# Reading substitutions in a minibinder against a Spiroplasma imine deaminase

The surface this binder covers is a stretch of β-sheet, where aromatic and aliphatic side chains lie beside glutamates, together with the flanking loops. It belongs to the reactive intermediate/imine deaminase of Spiroplasma sp. ChiS.

Target sequence: MSKKIISTHLAPKAIGSYSQAFKIGNFLYVSGQLPLDPTTMMIEGTTITEQAKCPLENLKAIVQSAGYSLTDVIKVNIFLKDINDFPAMNEVYQKYFTENFPARSAVAVSNFPKNALVEIEAIGSLREEN

Starting minibinder, 66 residues: GYIYIGQEENVKARLRIEAVFYDEDDDKYYVPAHVVLDFDDGDNPYRTTGYALYIYEDGKLIPVEN

Predicted complex (target, then binder):
């Protein structure tokens, strides 16, 4: 069974006792992505619309570095500081997940590091070989 | 549920087991887990999430590192 720790400089480094991502078997687990620029480690944008693009780009970079694509994502968890931001966040989200929609949850939580408004985590799966 | 796995100054860590995979090649149990870090600086507590891969062995979760 394959096992691989995944890390790319095209997304923010993990900030704690967890991996940026890892693969086990056919599954990819991607840790929560904050709206941080991977080079500066600073929040990009001030509104949910301005911030939401960054974690989706970070997720995409991680998924691609592991040999997956966004169409391989089967579950997305979205955490919002304010649930009323969901419509605006969703408008940005729809530009990344246009087909083969993953299962999704979106919930309000407390504060994030650096006063971020959103955090997005995901699980992917490649189809088994014939 | 989450179980607490560590606490330092202003940071608590807790995890929830996502799955258990048995690998016949090395005879080990691999455990992906959802990890939450809770930061409490007194005035503005905050949290972030991630995933970590563990080996389960002899009643312990041992981190898999690069």
């Amino acid at each position: 069974m394959s096992k691989k720790i995944i890390s790319t400089h095209l997304a923010p480094k993990a900030i704690g006792s967890y991996s940026q991502a890892f693969k086990i078997g056919n599954f990819l687990y991607v840790s929560g992505q904050l709206p941080l620029d991977p080079t500066t480690m600073m929040i990009e944008g001030t509104t949910i619309t301005e911030q939401a693009k960054c974690p989706l780009e970070n997720l995409k970079a991680i998924v691609q570095s592991a040999g997956y694509s966004l169409t391989d994502v089967i579950k997305v968890n979205i955490f919002l500081k304010d649930i009323n931001d969901f419509p605006a966040m969703n408008e940005v989200y729809q530009k990344y997940f246009t087909e083969n929609f993953p299962a999704r949850s979106a919930v309000a939580v407390s504060n994030f590091p650096k006063n971020a408004l959103v955090e997005i985590e995901a699980i992917g799966s490649l189809r088994e070989e014939n | 549920g989450y179980i607490y796995i560590g606490q330092e100054e202003n940071v608590k860590a807790r995890l929830r087991i996502e799955a258990v995979f048995y690998d016949e090649d090395d005879d080990k149990y691999y455990v992906p887990a959802h990890v939450v870090l809770d930061f409490d600086d007194g005035d503005n507590p905050y949290r972030t999430t991630g995933y970590a891969l563990y080996i389960y062995e002899d009643g312990k979760l041992i981190p898999v590192e690069n």

Binder strand 4 runs from target loop residues N111, F112 and P113, past target E119 and E121, to a hydrophobic patch formed by target F22, I24 and Y29. Binder strands 2 and 3 also cover that patch, while binder aspartates meet target M1 and K3.

Every structure and outcome here is computed, with nothing measured in a laboratory. Each design makes substitutions in the reference, the best binder so far, and is compared with it.

## 1. Y46W + E65R

Given Y46W + E65R, predicted binding to the target rises. On strand 4, W46 rests against target N111, F112 and P113 as the tyrosine did, and its larger ring may cover that loop more fully. Binder loop position 65 only grazes target I5 with either side chain, and binder L37 loses contact with target G16. Neither substitution is isolated, and both enter the new reference.

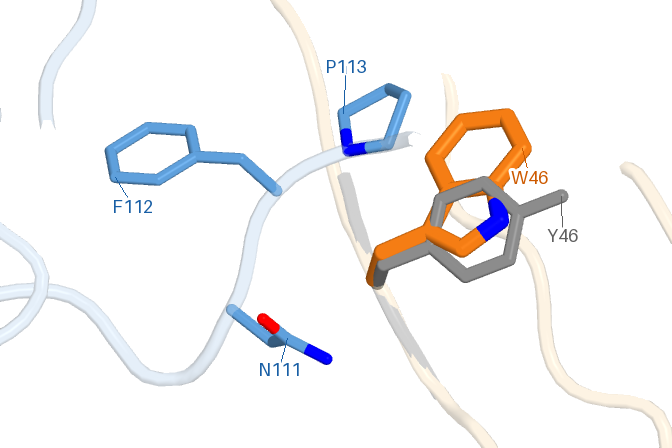
Y46W beside target N111, F112 and P113, with the old side chain gray, the new one orange and target residues blue. Each close-up shows one of several predicted models, with close polar atoms joined by dashes; the text goes by what most predictions agree on, which may be fewer bonds.

## 2. E18Y + P32A

The computed effect of E18Y + P32A on binding is a large reduction. On strand 2, Y18 lies against target Y29, which the glutamate hardly reached. On strand 3, A32 keeps the proline's contact with target F22 but loses Y29. Binder D23 also lets go of target M1. The bulky tyrosine may shift how the binder sits, though the pair leaves the cause open.

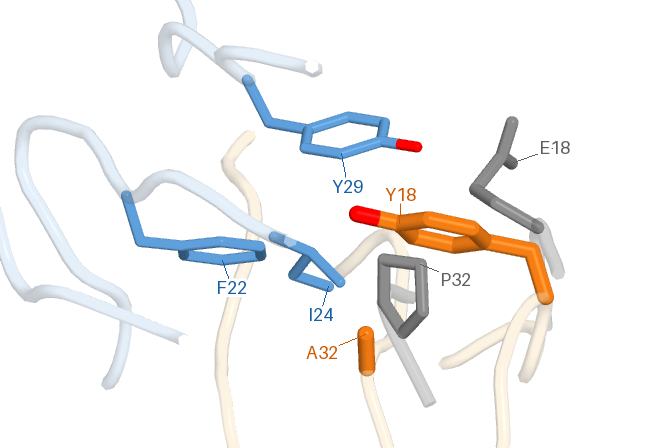
P32A and E18Y with target F22, I24 and Y29.

## 3. P32K + L37W

The binder carrying P32K + L37W is predicted to fall far short of the reference. On strand 3, P32 lay against target F22 and Y29, and L37 against target Y18. The new binder cannot be placed reliably, so its contacts are unknown. A charge on the aromatic patch or an oversized ring could each be responsible.

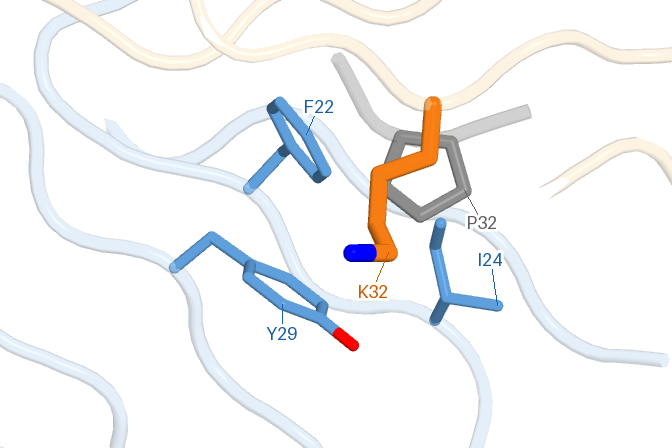
P32K with target F22, I24 and Y29.

## 4. A19M + L53Q

With A19M + L53Q, modelled binding goes down sharply. Binder position 19, on strand 2, remains at the fringe of target Y29. On strand 4, L53 spanned target F22 and I24, whereas Q53 reaches only F22. A polar amide probably suits this greasy surface poorly, although the methionine may add its own cost.

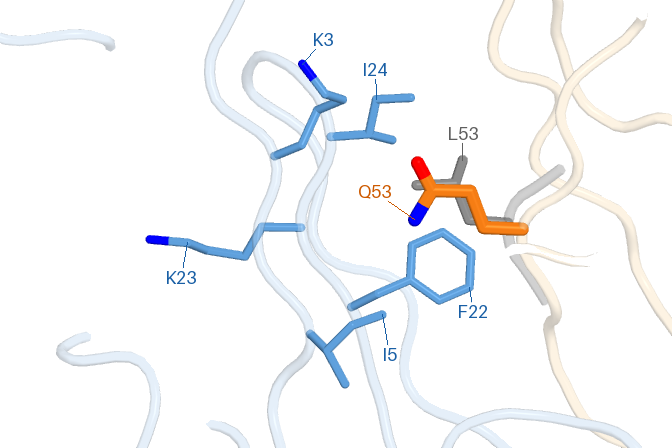
L53Q with target K3, I5, F22, K23 and I24.

## 5. T48L + N66L

For the binder carrying T48L + N66L, predicted association is strongly disfavored. On strand 4, T48 touched target P113 and hydrogen-bonded to target E119. Leucine adds contact with target I15 and L34 but has no hydroxyl for that bond. Binder loop residue 66 extends its reach from target I5 to K3 and K4. The extra packing may fail to repay the loss of a polar partner for the glutamate.

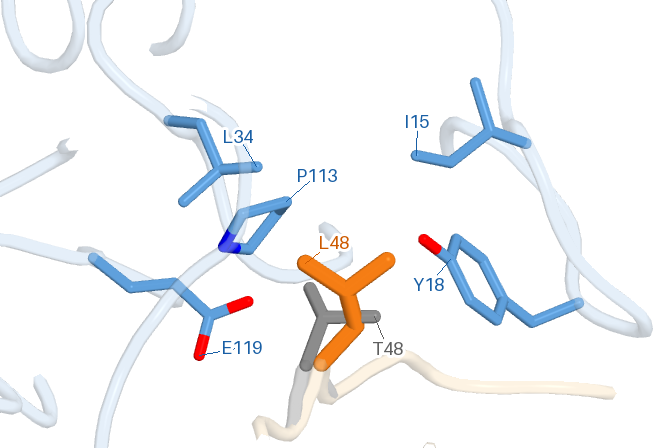
T48L with target I15, Y18, L34, P113 and E119.

## 6. Q7E + W46Y

The Q7E + W46Y variant is expected to bind less tightly than the reference. Binder position 7, on strand 1, makes no consistent target contact in either form. The restored Y46 still meets target N111, F112 and P113, while binder D23 loses its hydrogen bond to the target M1 backbone. This fits a preference for the larger indole, though the added negative charge could also matter.

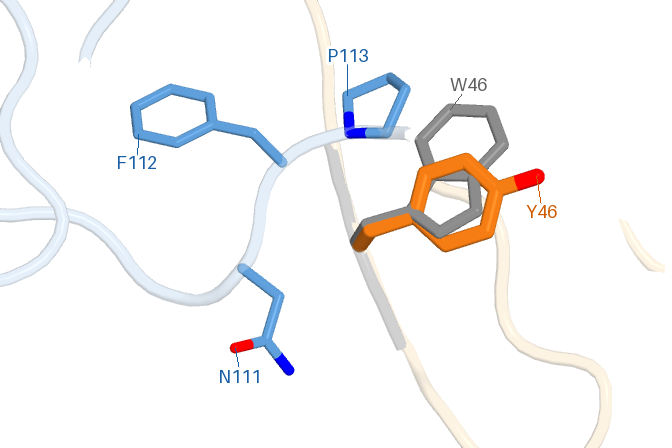
W46Y with target N111, F112 and P113.

## 7. Y22D + L53F

Given Y22D + L53F, computed binding drops. Binder F53 keeps the leucine's contacts with target F22 and I24 and adds K3 and I5. Binder position 22, on strand 2, only skims target M1 before and after, and neighboring binder D23 loses its hydrogen bond to M1. The ring may fit awkwardly, or the aspartate may unsettle an already acidic stretch of the binder.

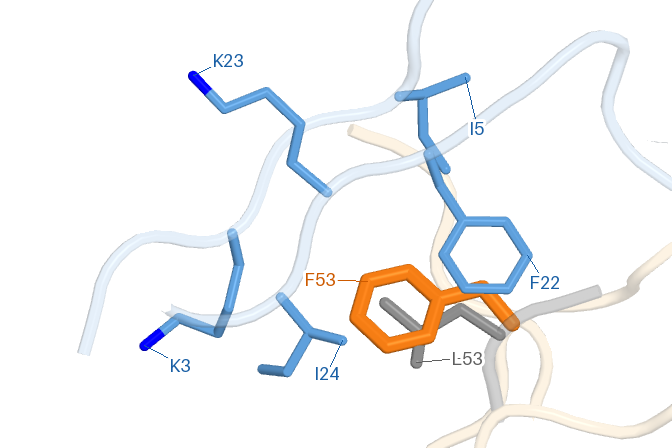
L53F with target K3, I5, F22, K23 and I24.

## 8. Y30R + A52P

The predicted effect of Y30R + A52P is a steep reduction in binding. Y30, on strand 3, covered target K3 and I24, and A52, on strand 4, touched target Y18. No dependable arrangement emerges for the new complex. Arginine might repel the target lysine, while proline, lacking a backbone NH, might distort the strand.

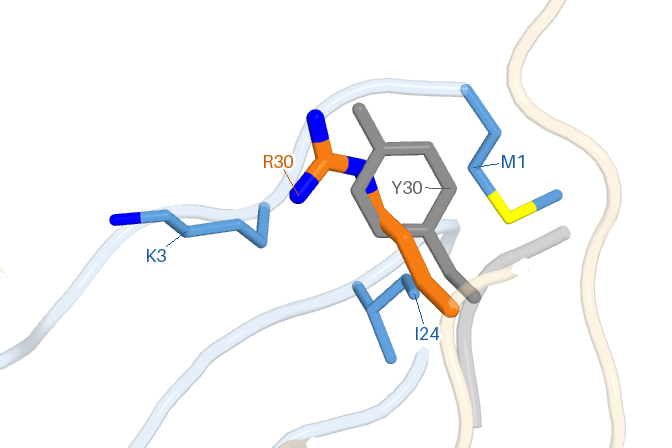
Y30R with target M1, K3 and I24.

## 9. L37E + N66Q

Carrying L37E + N66Q, the binder greatly underperforms the reference in modelled binding. Binder E37 trades the leucine's packing against target Y18 for hydrogen bonds to target S17, and binder Q66 adds one to the target I5 backbone. Meanwhile, binder P45 and W46 lose their contacts with target N111. New hydrogen bonds compete with water and may not offset these losses.

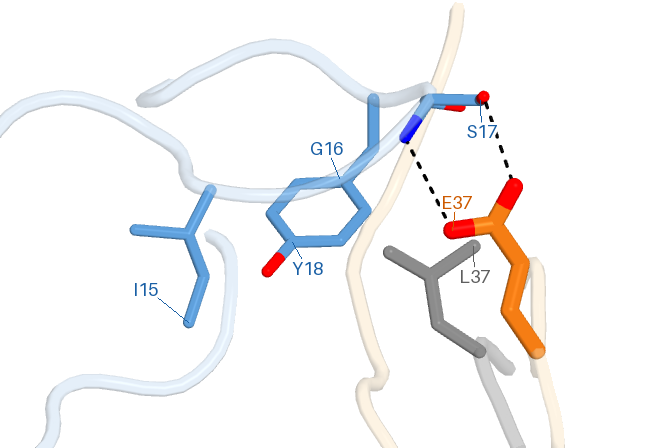
L37E with target I15, G16, S17 and Y18.

## 10. R47Q + Y51F

With R47Q + Y51F, predicted binding stays put. Both positions lie on strand 4. Binder Q47 retains contact with target V109 and the backbone hydrogen bond to N111. Binder F51 gives up the tyrosine's bond to target E121 but keeps its backbone bonds and its seat among target F22, Y29, V30, E121 and I123. Binder T49 gains contact with target F79. The tyrosine hydroxyl appears dispensable here, and the reference is unchanged.

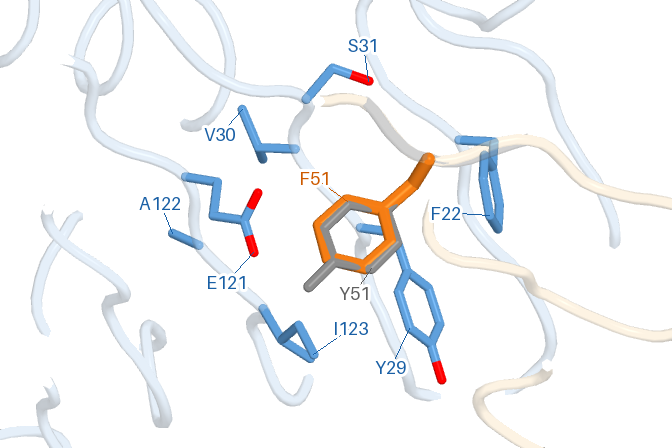
Y51F with target F22, Y29, V30, E121 and I123.

## 11. F21W + P32I

For F21W + P32I, computed association is heavily disfavored relative to the reference. On strand 2, W21 keeps target M1 and I24 but exchanges F27 for K3. Binder I32 meets target F22 and Y29 as proline did. Elsewhere, binder D23, Y30 and P45 lose contacts with target M1, I24 and N111, respectively, suggesting that the added bulk disturbs the wider fit.

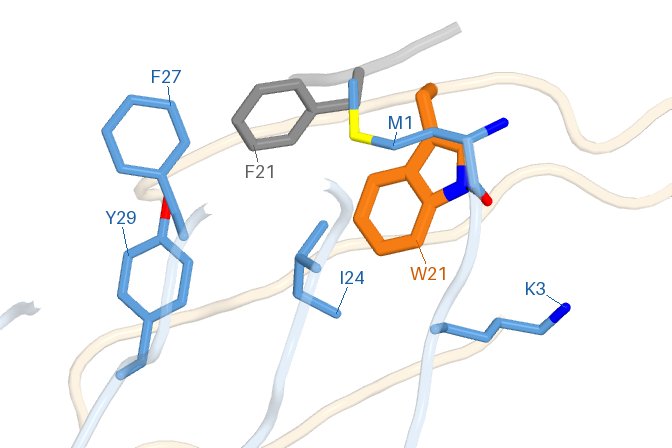
F21W with target M1, K3, I24, F27 and Y29.

## 12. L37F + Y51E

The L37F + Y51E variant is expected to bind far less tightly. Binder L37 leaned on target Y18, and binder Y51 nestled among target F22, Y29, V30 and I123. The new placement is too uncertain to read. Replacing that ring with a carboxylate near target E121 is plausibly costly, but F37 may contribute.

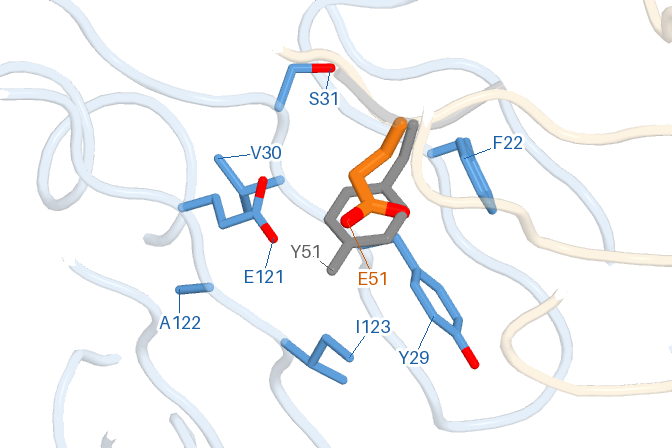
Y51E with target F22, Y29, V30, E121 and I123.

## 13. Y30G + V35M

Given Y30G + V35M, predicted binding drops steeply. Binder G30 gives up the tyrosine's packing against target K3 and scarcely reaches I24. Further along strand 3, M35 only brushes target S17 and Y18, as valine did, and binder T48 loses target P113. Glycine removes hydrophobic surface and may loosen the strand, though its share cannot be separated from the methionine's.

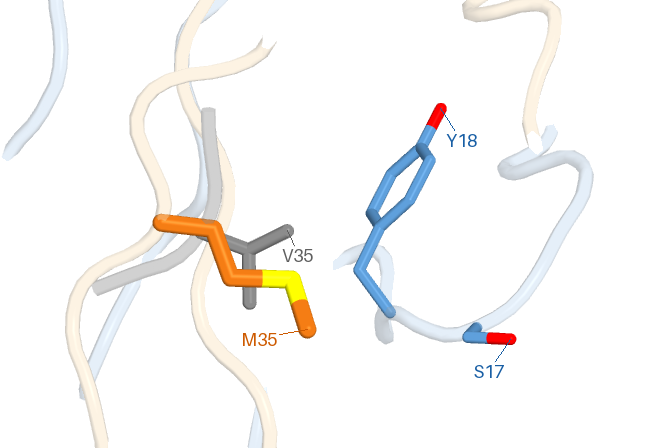
V35M with target S17 and Y18.

## 14. Y30I + P32A

The computed effect of Y30I + P32A on binding is an improvement. Binder I30 keeps target K3 and I24, and binder A32 keeps target F22 and Y29. In the binder's tail, V64 gains contact with target K3 and N66 bonds to the target I5 backbone. Isoleucine favors strands and alanine restores a backbone NH, so strand 3 may sit more comfortably.

P32A also appeared in design 2, so that loss seems to reflect E18Y or the pairing. Y30I + P32A is carried forward into the new reference.

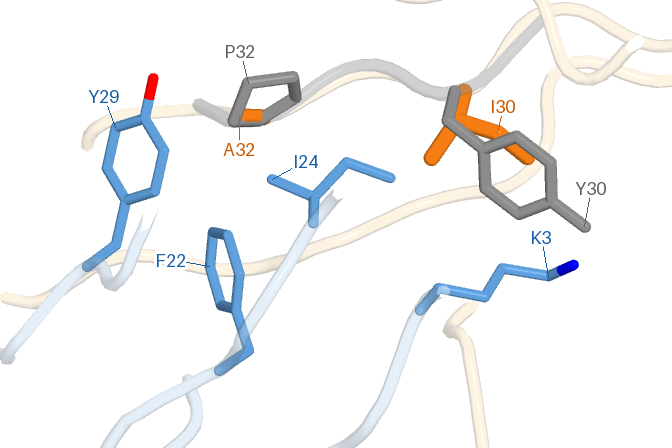
Y30I and P32A with target K3, F22, I24 and Y29.

## 15. R47D + V64S

The binder carrying R47D + V64S trails the reference by a wide margin in predicted binding. In this reference, binder R47 forms a salt bridge with target E119, touches V109 and bonds to the N111 backbone. D47 loses these interactions, perhaps repelled by the glutamate. Binder S64 also surrenders the valine's packing against target K3 and I5, and binder D26 loses its salt bridge to K3.

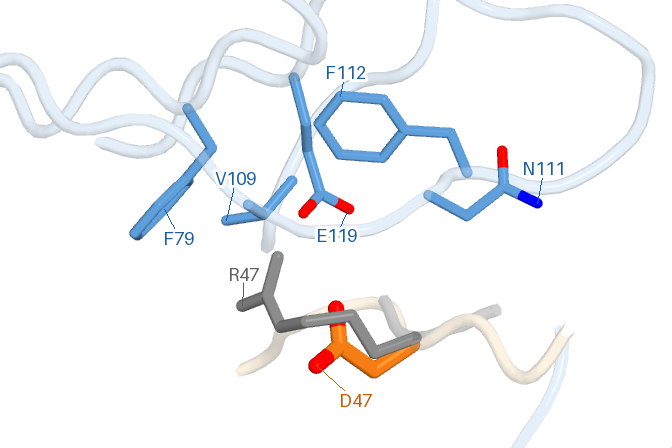
R47D with target F79, V109, N111, F112 and E119.

## 16. D23E + W46F

With D23E + W46F, modelled binding goes down. On strand 2, E23 loses the aspartate's salt bridge to target K3 and most of its contact with M1. The bridge from binder D26 disappears too. Binder F46 meets the same target loop residues with a smaller ring. Side-chain length at 23, ring area at 46, or both may matter.

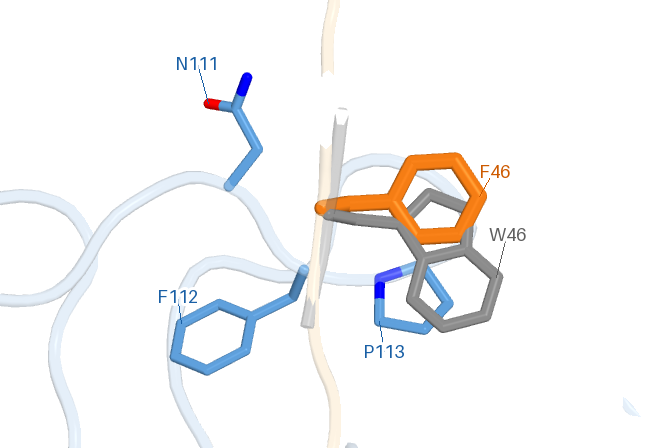
W46F with target N111, F112 and P113.

## 17. E8Y + R47M

For E8Y + R47M, predicted association is on par with the reference, which stays in place. Binder position 8, on strand 1, has no lasting target contact either way. Binder M47 loses the salt bridge to target E119 but preserves contact with V109 and the backbone bond to N111. Binder T49 gains a hydrogen bond to target E119, possibly compensating.

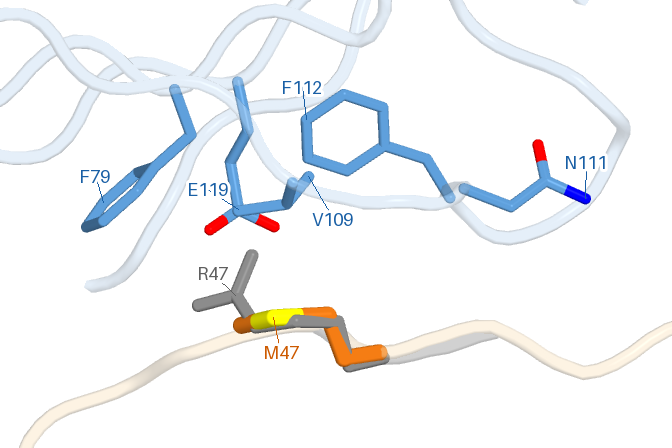
R47M with target F79, V109, N111, F112 and E119.

## 18. E18V + W46Y

The E18V + W46Y variant is expected to bind less tightly than the reference. Binder position 18 stays marginal beside target Y29, and binder Y46 retains target N111, F112 and P113. The contacts alone do not explain the decline. It echoes designs 6 and 16 in suggesting a preference for tryptophan, although each includes a second substitution.

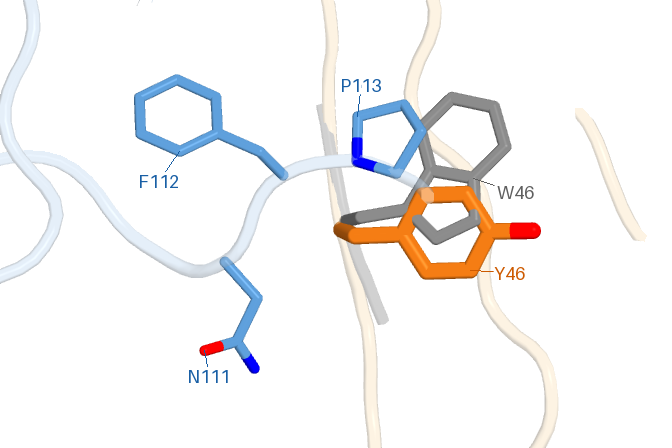
W46Y against target N111, F112 and P113.

## 19. R47Q + V64A

Given R47Q + V64A, computed binding stays level. Binder Q47 keeps the backbone bond to target N111 while losing V109 and the E119 salt bridge, and binder T49 again gains a bond to E119. Binder A64 leaves target K3 and only grazes I5. These side-chain contacts seem expendable, but neither substitution is kept.

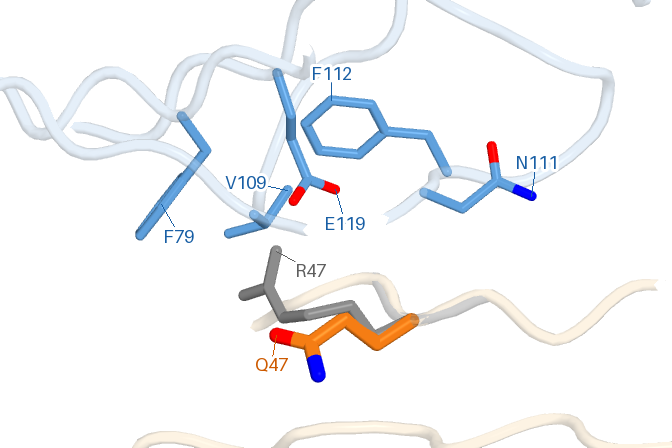
R47Q with target F79, V109, N111, F112 and E119.

## What this target wants from a binder

The best binder is design 14, which carries Y30I + P32A + Y46W + E65R and is predicted to bind far better than the start.

Final sequence: GYIYIGQEENVKARLRIEAVFYDEDDDKYIVAAHVVLDFDDGDNPWRTTGYALYIYEDGKLIPVRN

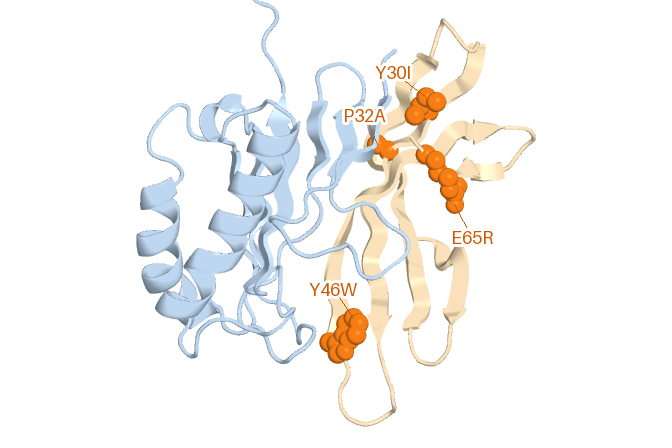
The final complex, with the target pale blue, the binder pale orange and side chains that differ from the start as orange spheres.

Because substitutions came in pairs, preferences at single positions are inferences. The predictions favor a binder whose strand 4 is anchored through the backbone at positions 47, 49 and 51. Along it, they favor tryptophan at 46 against the target's N111 to P113 loop, threonine at 48 beside target E119, and tyrosine or phenylalanine at 51 on the hydrophobic patch. Binder position 47 accepts arginine, glutamine or methionine, which all preserve its backbone bond.

Around target F22, I24 and Y29, the predictions favor the nonpolar binder set F21, I30, A32 and L53. They also favor keeping binder L37 against target Y18, and binder D23 and D26 beside target K3.

They argue against acidic residues at binder positions 37, 47 and 51, glycine or arginine at 30, lysine or isoleucine at 32, proline at 52 and glutamine at 53. Larger aromatic side chains at 21, 37 and 53 likewise accompany weaker predicted binding, even when they reach more of the target.